# Fitting a helical minibinder to a bacterial ammonia monooxygenase

How does a small helical protein grip a surface that mixes greasy patches with charges and exposed backbone? It has to cover the nonpolar groups while finding partners for the polar ones that it pulls out of water. That was the problem posed by this site on a bacterial ammonia monooxygenase, a stretch of strands bordered by loops and an acidic tail.

The target had this sequence: MSKVREIKSSLNETKLLFECPGCGYAHVVDSRWNFNDDFDKPTFSPSVLVNKDDSTRRCHSFVTDGKIRFLDDCYHELAGKTVDLPDLDLDEWE

The starting binder, with 78 residues and three helices, was: NFYDYYNIILNIIEGLLGKAGIKVAEAEDLVNDAVTQAMKEVKKEAKKKGLSKKEIKKLAKKIAKKAAEKVIKKVKKQ

A model of the two together, with the target as the first chain:
């Protein structure tokens, strides 16, 4: 079951989307990240940092082998924890 | 599936930034955040009102335009 989905920019850049279990909404990485091409057990490098200037919404993580490790500076209750990335529900709103 | 709306939103935001003279490659973080926040809003409203696929598409286009305007304002304020 895929944990990552491609979305394609108008600049022919492939972006990658995954659902963040801490934030409850998707995060997007782009060509600035290395991706291991494994949609079931994704690894991205470097870390994913979202909303860095807003501590009420900051989410900082490492995605490795289909798991997401949240650093302590995340705003949500999964800060400091490692969990499986959720499988994407590709049938939602069919 | 609902992930198809991310492409619609992304393309609208990129197009409007281009029209405003903004290099998308220099605003990637703002674009990525705008896409995910726009889709979060679309998902919330679509669920609340029980919108049809046609209505969701129309809503996604409207919200993407608003998201692009916010990014443009942020870039030009810098």
């Amino acid at each position: 079951m895929s944990k990552v989905r491609e979305i394609k920019s108008s600049l022919n850049e492939t972006k990658l989307l995954f659902e963040c279990p801490g934030c409850g909404y998707a995060h997007v990485v782009d060509s600035r990240w290395n991706f291991n091409d494994d949609f079931d057990k994704p690894t991205f490098s470097p870390s994913v940092l979202v909303n860095k200037d807003d501590s009420t919404r900051r989410c900082h993580s490492f995605v490795t082998d289909g798991k997401i490790r949240f650093l302590d500076d995340c705003y949500h209750e999964l800060a400091g924890k490692t969990v499986d990335l959720p499988d994407l529900d590709l049938d939602e709103w069919e | 599936n609902f992930y198809d709306y991310y492409n619609i939103i992304l393309n609208i935001i990129e197009g409007l930034l281009g029209k405003a003279g903004i290099k998308v490659a220099e605003a990637e973080d703002l674009v990525n955040d705008a896409v995910t926040q726009a889709m979060k809003e679309v998902k919330k409203e679509a669920k609340k009102k029980g919108l049809s696929k046609k209505e969701i598409k129309k809503l996604a286009k409207k919200i993407a335009k608003k998201a692009a305007e916010k990014v443009i304002k942020k870039v030009k304020k810098q």

Every structure and effect here came from computation, and none from experiment. Each variant was made from the best design so far, its parent, and compared with it.

## The edges of the interface

The first variant combined Leu10Met, Glu14Leu, Glu28Pro and Lys40Val, and was predicted to be strongly destabilizing for binding. It could not be placed reliably on the target. In the parent, Glu14 had hydrogen-bonded to target Ser10, and Glu28 had paired with target Lys15. Neither replacement offered that chemistry, and proline could strain the second helix, but the blame could not be divided.

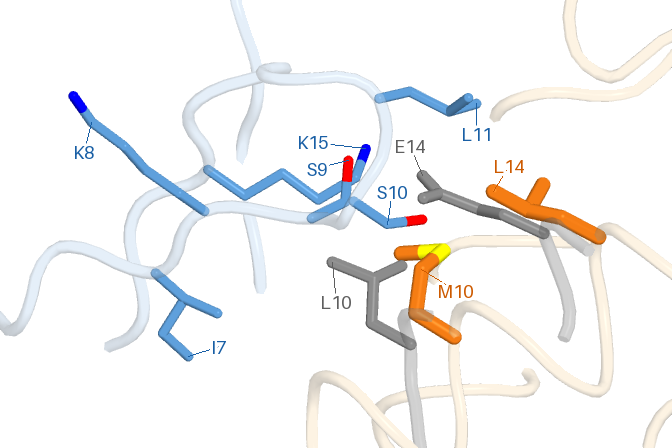
Glu14Leu and Leu10Met near target Ile7, Ser9, Ser10 and Lys15, with old side chains gray, new ones orange and target residues blue. Here and below, any dashes link polar atoms that lie close in one sampled model; the discussion ignores those that don't recur across predictions.

Next came Phe2Lys, Tyr3Ala, Tyr5Arg and Glu28Gln, which honestly looked like a big step backward in the model. Tyr3 had lain against target Arg5, Leu17, Leu88 and Leu90 and hydrogen-bonded to Glu19; alanine touched only Trp93. The new arginine left that tryptophan, and new polar contacts from Lys2 and Gln28 apparently could not compensate.

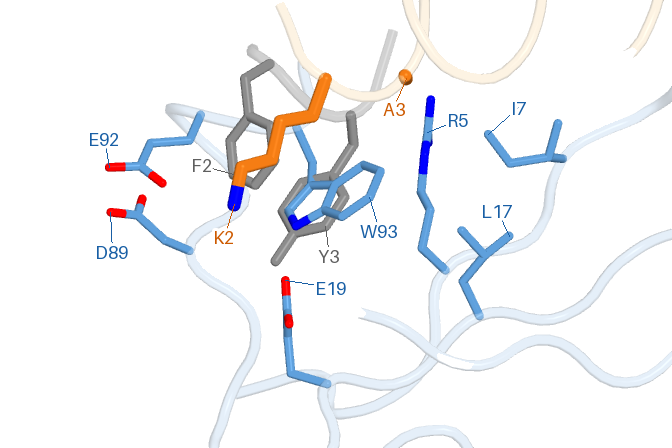
Tyr3Ala and Phe2Lys among target Arg5, Leu17, Glu19, Glu92 and Trp93.

For Lys40Arg, the predicted outcome was a wash. Both long, positive side chains rested on the ring of target Tyr25.

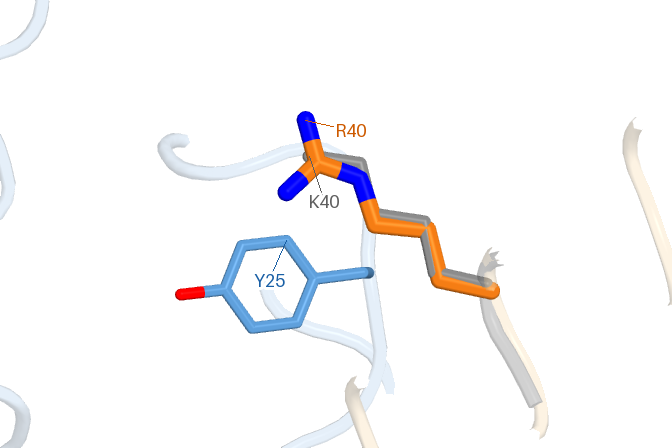
Lys40Arg beside target Tyr25.

Phe2Lys, now alone, was computed to destabilize binding. Lysine formed salt bridges with target Glu19 and Glu92 and still touched Trp93, but the backbone hydrogen bond to Glu92 disappeared, and binder Leu10 slipped off target Ser9 and Lys15. Perhaps the ion pairs did not repay the cost of partly burying a charge.

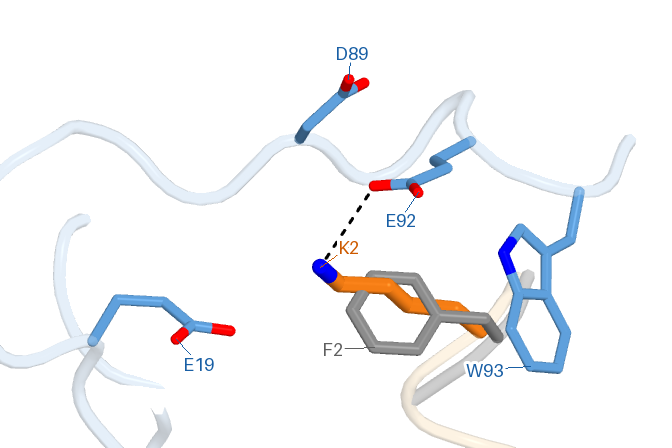
Phe2Lys with target Glu19, Glu92 and Trp93.

Glu28Ser looked like a draw in the prediction. Glutamate had attracted target Lys15 while sitting near the negative Glu13 and Asp30. Serine hardly reached the target, so attraction and repulsion may have been given up together.

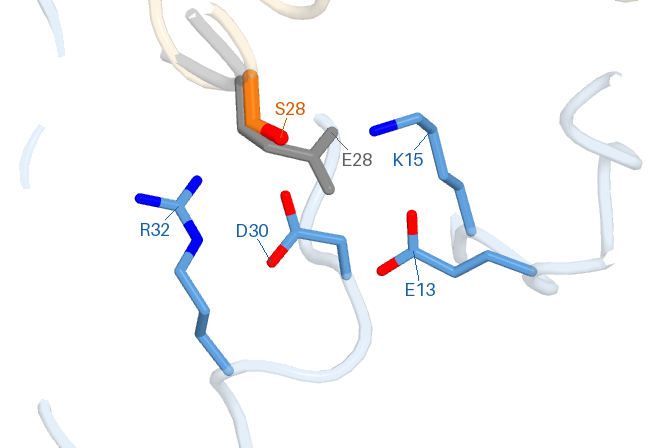
Glu28Ser facing target Glu13, Lys15, Asp30 and Arg32.

## The target's serine loop and central strands

The modelled outcome for Asp4Glu, Asn32Ala, Lys40Arg and Ala46Ile was a heavy loss. No dependable complex emerged. Alanine could not reproduce the hydrogen bonds from Asn32 to target Lys15 and Asp30, though changes facing target Arg5 and Trp93 might also have mattered. Lys40Arg had been harmless alone.

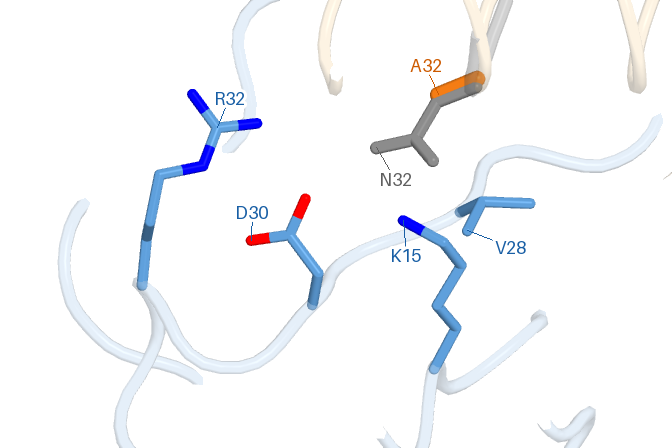
Asn32Ala near target Lys15, Val28 and Asp30, with the variant laid onto the parent's pose.

Phe2Trp, Asn11Ser, Glu14Asn and Gln37Lys together were predicted to be severely destabilizing. Again the binder's placement was uncertain. Asn11 and Glu14 had both held the backbone of target Ser10, and shorter side chains may have fallen short, although the other substitutions clouded that reading.

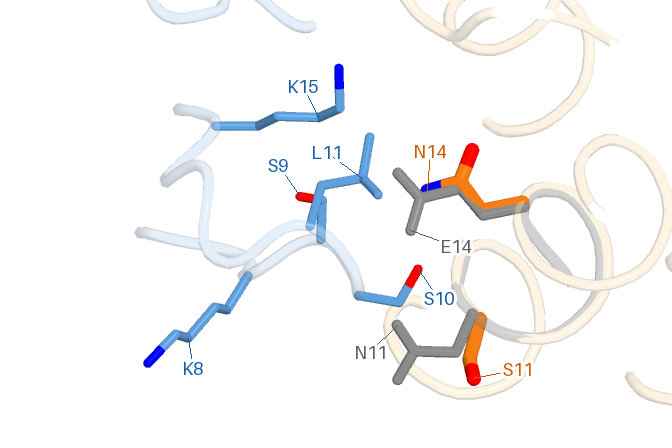
Glu14Asn and Asn11Ser near target Ser9 and Ser10, with the variant laid onto the parent's pose.

Glu14Met by itself looked like a major setback in the model. This one substitution left the binder without a convincing pose. Methionine has comparable reach but no carboxylate, which suggested that the hydrogen bonds to the side chain and backbone of target Ser10 were an anchor.

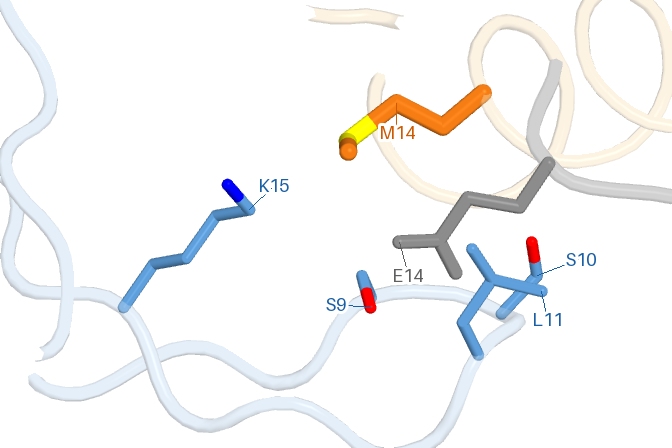
Glu14Met beside target Ser9, Ser10 and Leu11.

For Tyr6Met, Asn11Gln, Glu28Leu and Thr36Ser, the computed result was a large loss. With no trustworthy structure, the cause stayed open. The set altered packing on target Ile7, Leu17 and Ala26, and put a greasy leucine where Glu28 had faced a cluster of charges.

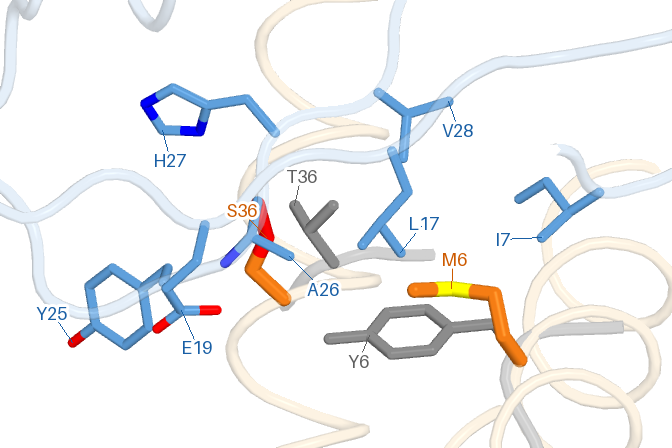
Thr36Ser and Tyr6Met over target Ile7, Leu17, Tyr25 and Ala26.

Thr36Gly was predicted to stabilize binding, and it became the parent. Threonine had pressed against target Tyr25, Ala26 and His27, whereas glycine only grazed the first two. Binder Asp33 now packed against Tyr25 and hydrogen-bonded to it, while Gln37 lost its bond to that residue and Tyr3 lost its bond to target Glu19. Glycine usually costs a helix stability, but removing the branched side chain may have let this one settle better against the strand.

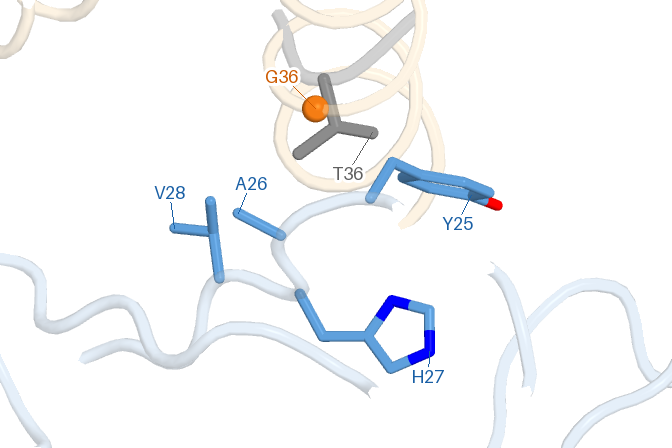
Thr36Gly against target Tyr25, Ala26 and His27.

## Around the target's tail and Tyr25

Tyr5Phe honestly looked like a wash in the model. Either ring lay against target Trp93, so the hydroxyl seemed dispensable.

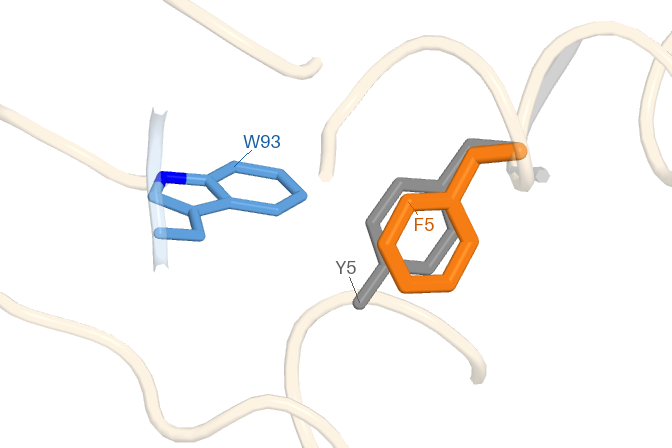
Tyr5Phe beside target Trp93.

The predicted outcome for Phe2Tyr was also roughly even. Tyrosine still touched target Glu92 but gave up the backbone hydrogen bond and the contact with Trp93. The contacts did not explain why this cost so little.

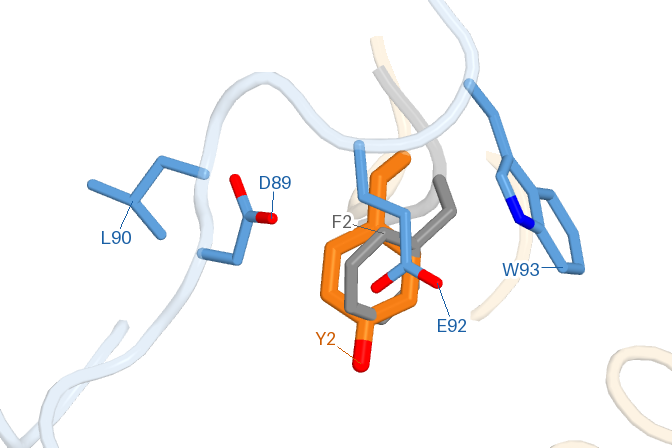
Phe2Tyr near target Leu90, Glu92 and Trp93.

Asn11Arg, Glu14Asp, Asp33Glu and Lys40Phe were computed to be destabilizing as a group. Glu33 traded target Tyr25 for the backbone of Asn51, and Phe40 covered Gly24 as well as Tyr25. Meanwhile, neither Arg11 nor the shorter Asp14 kept a hydrogen bond to target Ser10. Releasing that loop was a plausible cause.

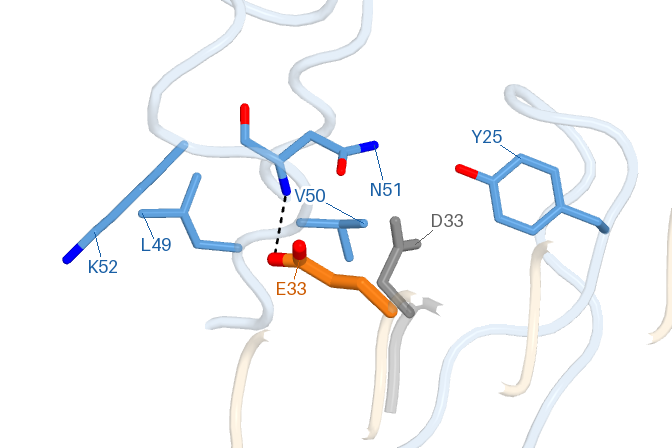
Asp33Glu among target Tyr25, Val50 and Asn51.

The variant with Phe2Ile, Tyr6Met, Asn11Gln and Lys40His looked like an improvement in the prediction, and all four substitutions were carried forward. Ile2 preserved the contacts with target Glu92 and Trp93, Met6 covered Ile7, Leu17 and Ala26 as tyrosine had, and His40 stayed on Tyr25. The longer Gln11 bonded to the backbone of target Lys8 instead of Ser10. Binder Tyr3 regained its bond to target Glu19 and Asn1 found Arg5, although Asp33 left Tyr25.

No single substitution could take the credit. Tyr6Met and Asn11Gln had also appeared in a variant that fared far worse, a reminder that a group's result says little about each member.

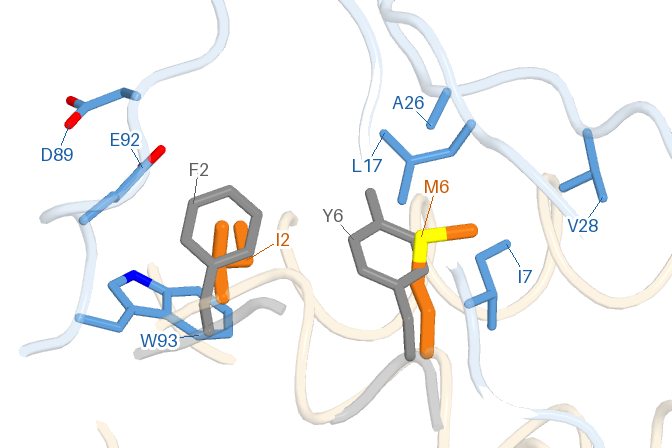
Tyr6Met and Phe2Ile with target Ile7, Leu17, Ala26, Glu92 and Trp93.

## The binder's first helix and polar flank

For Tyr3Asn, Asp4Glu, Leu10Asp and Glu14Phe, the modelled outcome was a steep loss. Asn3 barely brushed the target where tyrosine had reached its leucines, and Glu4 did not keep the salt bridge to target Arg5. Asp10 bonded to the backbone of target Ser10 but left Ile7, while Phe14 merely leaned on Leu11. Packing and polar anchoring seemed to have suffered together.

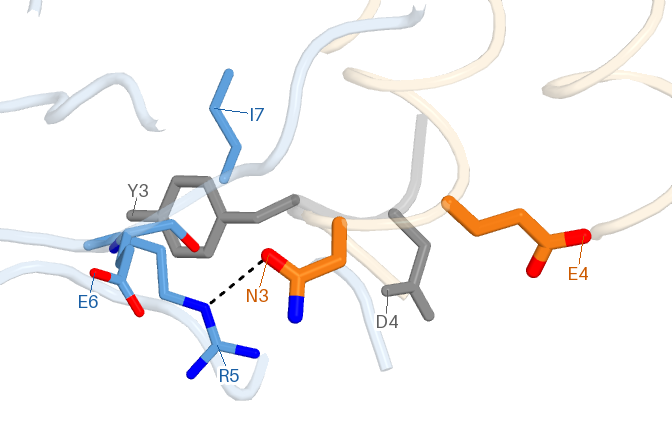
Tyr3Asn and Asp4Glu near target Arg5, Glu6 and Ile7, with the parent laid onto the new pose.

Tyr3Asp, Glu28Asp, Asn32Leu and Lys74Ile were predicted to be strongly destabilizing. The binder shifted on the target. Asp3 paired with target Arg5 but abandoned the leucine patch, Asp28 paired with Arg32 instead of Lys15, and Leu32 kept Val28 without the hydrogen bonds to Lys15 and Asp30. Position 74 stayed clear of the interface. New salt bridges again appeared to be poor substitutes for the ring at position 3.

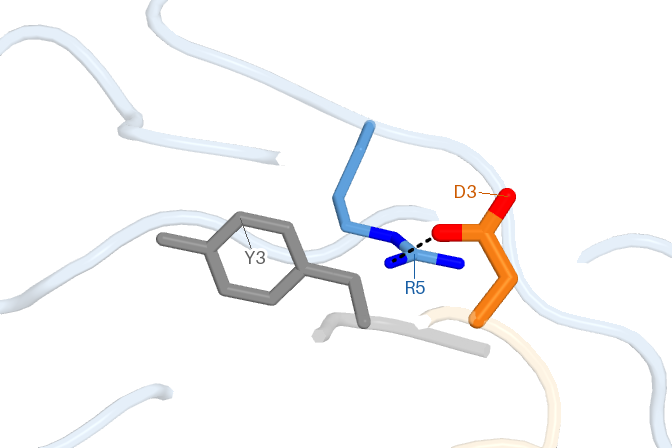
Tyr3Asp beside target Arg5, with the parent laid onto the new pose.

Glu14Asp, Asp33Glu, Val35Pro and Ala46Tyr looked like a long step backward in the model. Asp14 held the backbone of target Ser10 but lost the other hydrogen bonds to Ser9 and Ser10. Pro35 let go of target Val28 and may have distorted its helix. Positions 33 and 46 kept their partners, making them less obvious suspects.

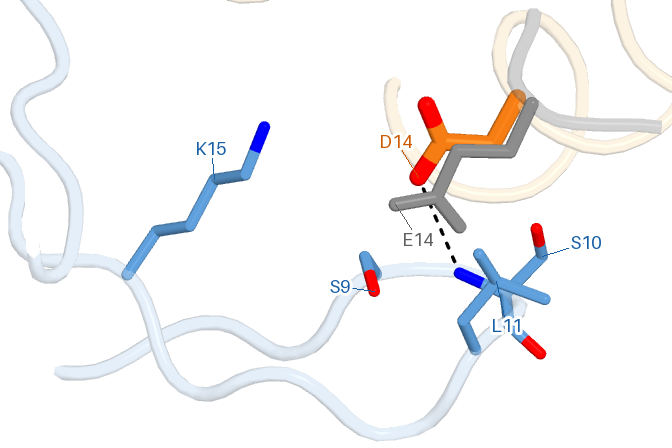
Glu14Asp beside target Ser9, Ser10 and Leu11.

The computed outcome for Asn32Asp was a wash. Aspartate stayed on target Val28 and formed salt bridges with Lys15 and Arg32, but it also brought a negative charge near Asp30, which may have cancelled the benefit.

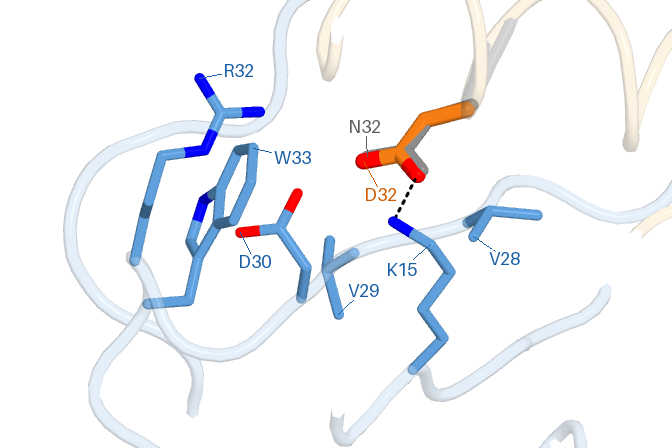
Asn32Asp among target Lys15, Val28, Asp30 and Arg32.

Lys74Met was predicted to be neutral for binding. Neither side chain on the binder's third helix made lasting contact with the target.

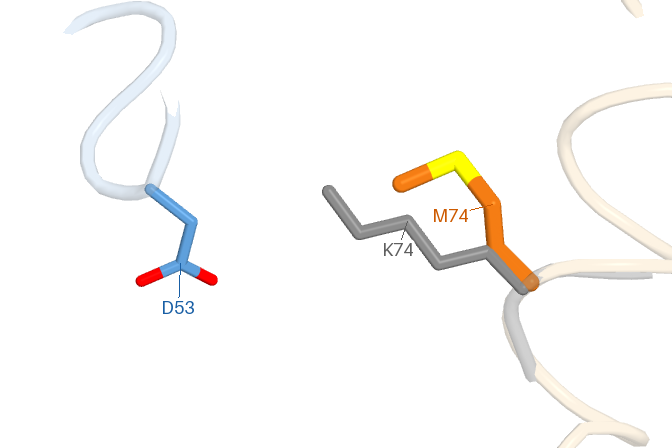
Lys74Met with target Asp53.

## What this target wants

The best design carried Phe2Ile, Tyr6Met, Asn11Gln, Thr36Gly and Lys40His. It was predicted to bind far better than the starting design, with a confidently modelled interface.

Its sequence was: NIYDYMNIILQIIEGLLGKAGIKVAEAEDLVNDAVGQAMHEVKKEAKKKGLSKKEIKKLAKKIAKKAAEKVIKKVKKQ

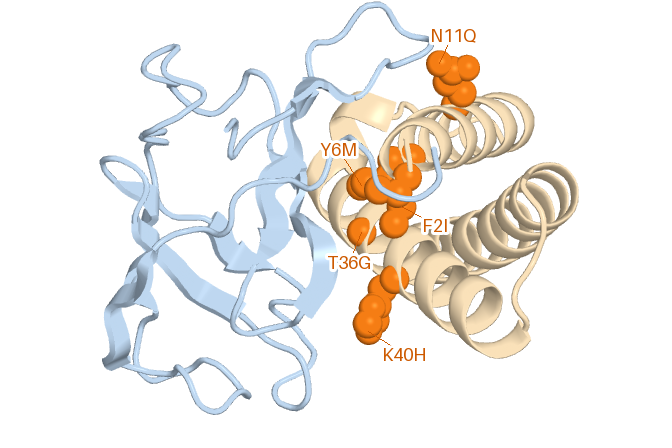
The final complex, with the target pale blue, the binder pale orange and side chains that differ from the start as orange spheres.

The predictions favored Glu14 facing the target's serine loop, apparently for both its reach and its carboxylate. They also favored Tyr3, whose ring covered the target's leucines while its hydroxyl could meet Glu19. Every variant altering either position fared worse, though only position 14 was changed alone. Between them, Met6 and Leu10 supplied nonpolar packing around target Ile7, and Gln11 held the backbone of Lys8.

At the target's tail, the models favored an uncharged, bulky residue at position 2 and accepted either ring tried at position 5, with binder Met39, Val42, Ala46 and Ile56 also surrounding target Trp93. On the second helix, they favored glycine at 36, accepted asparagine or aspartate at 32, and tolerated serine at 28 and several side chains able to lie on target Tyr25 at 40.

The predictions argued against shortening Glu14 or making it greasy, shrinking Tyr3, placing lysine at position 2 and, less certainly, putting proline in the second helix. Above all, they gave little reason to chase extra salt bridges at the expense of packing and hydrogen bonds already in place.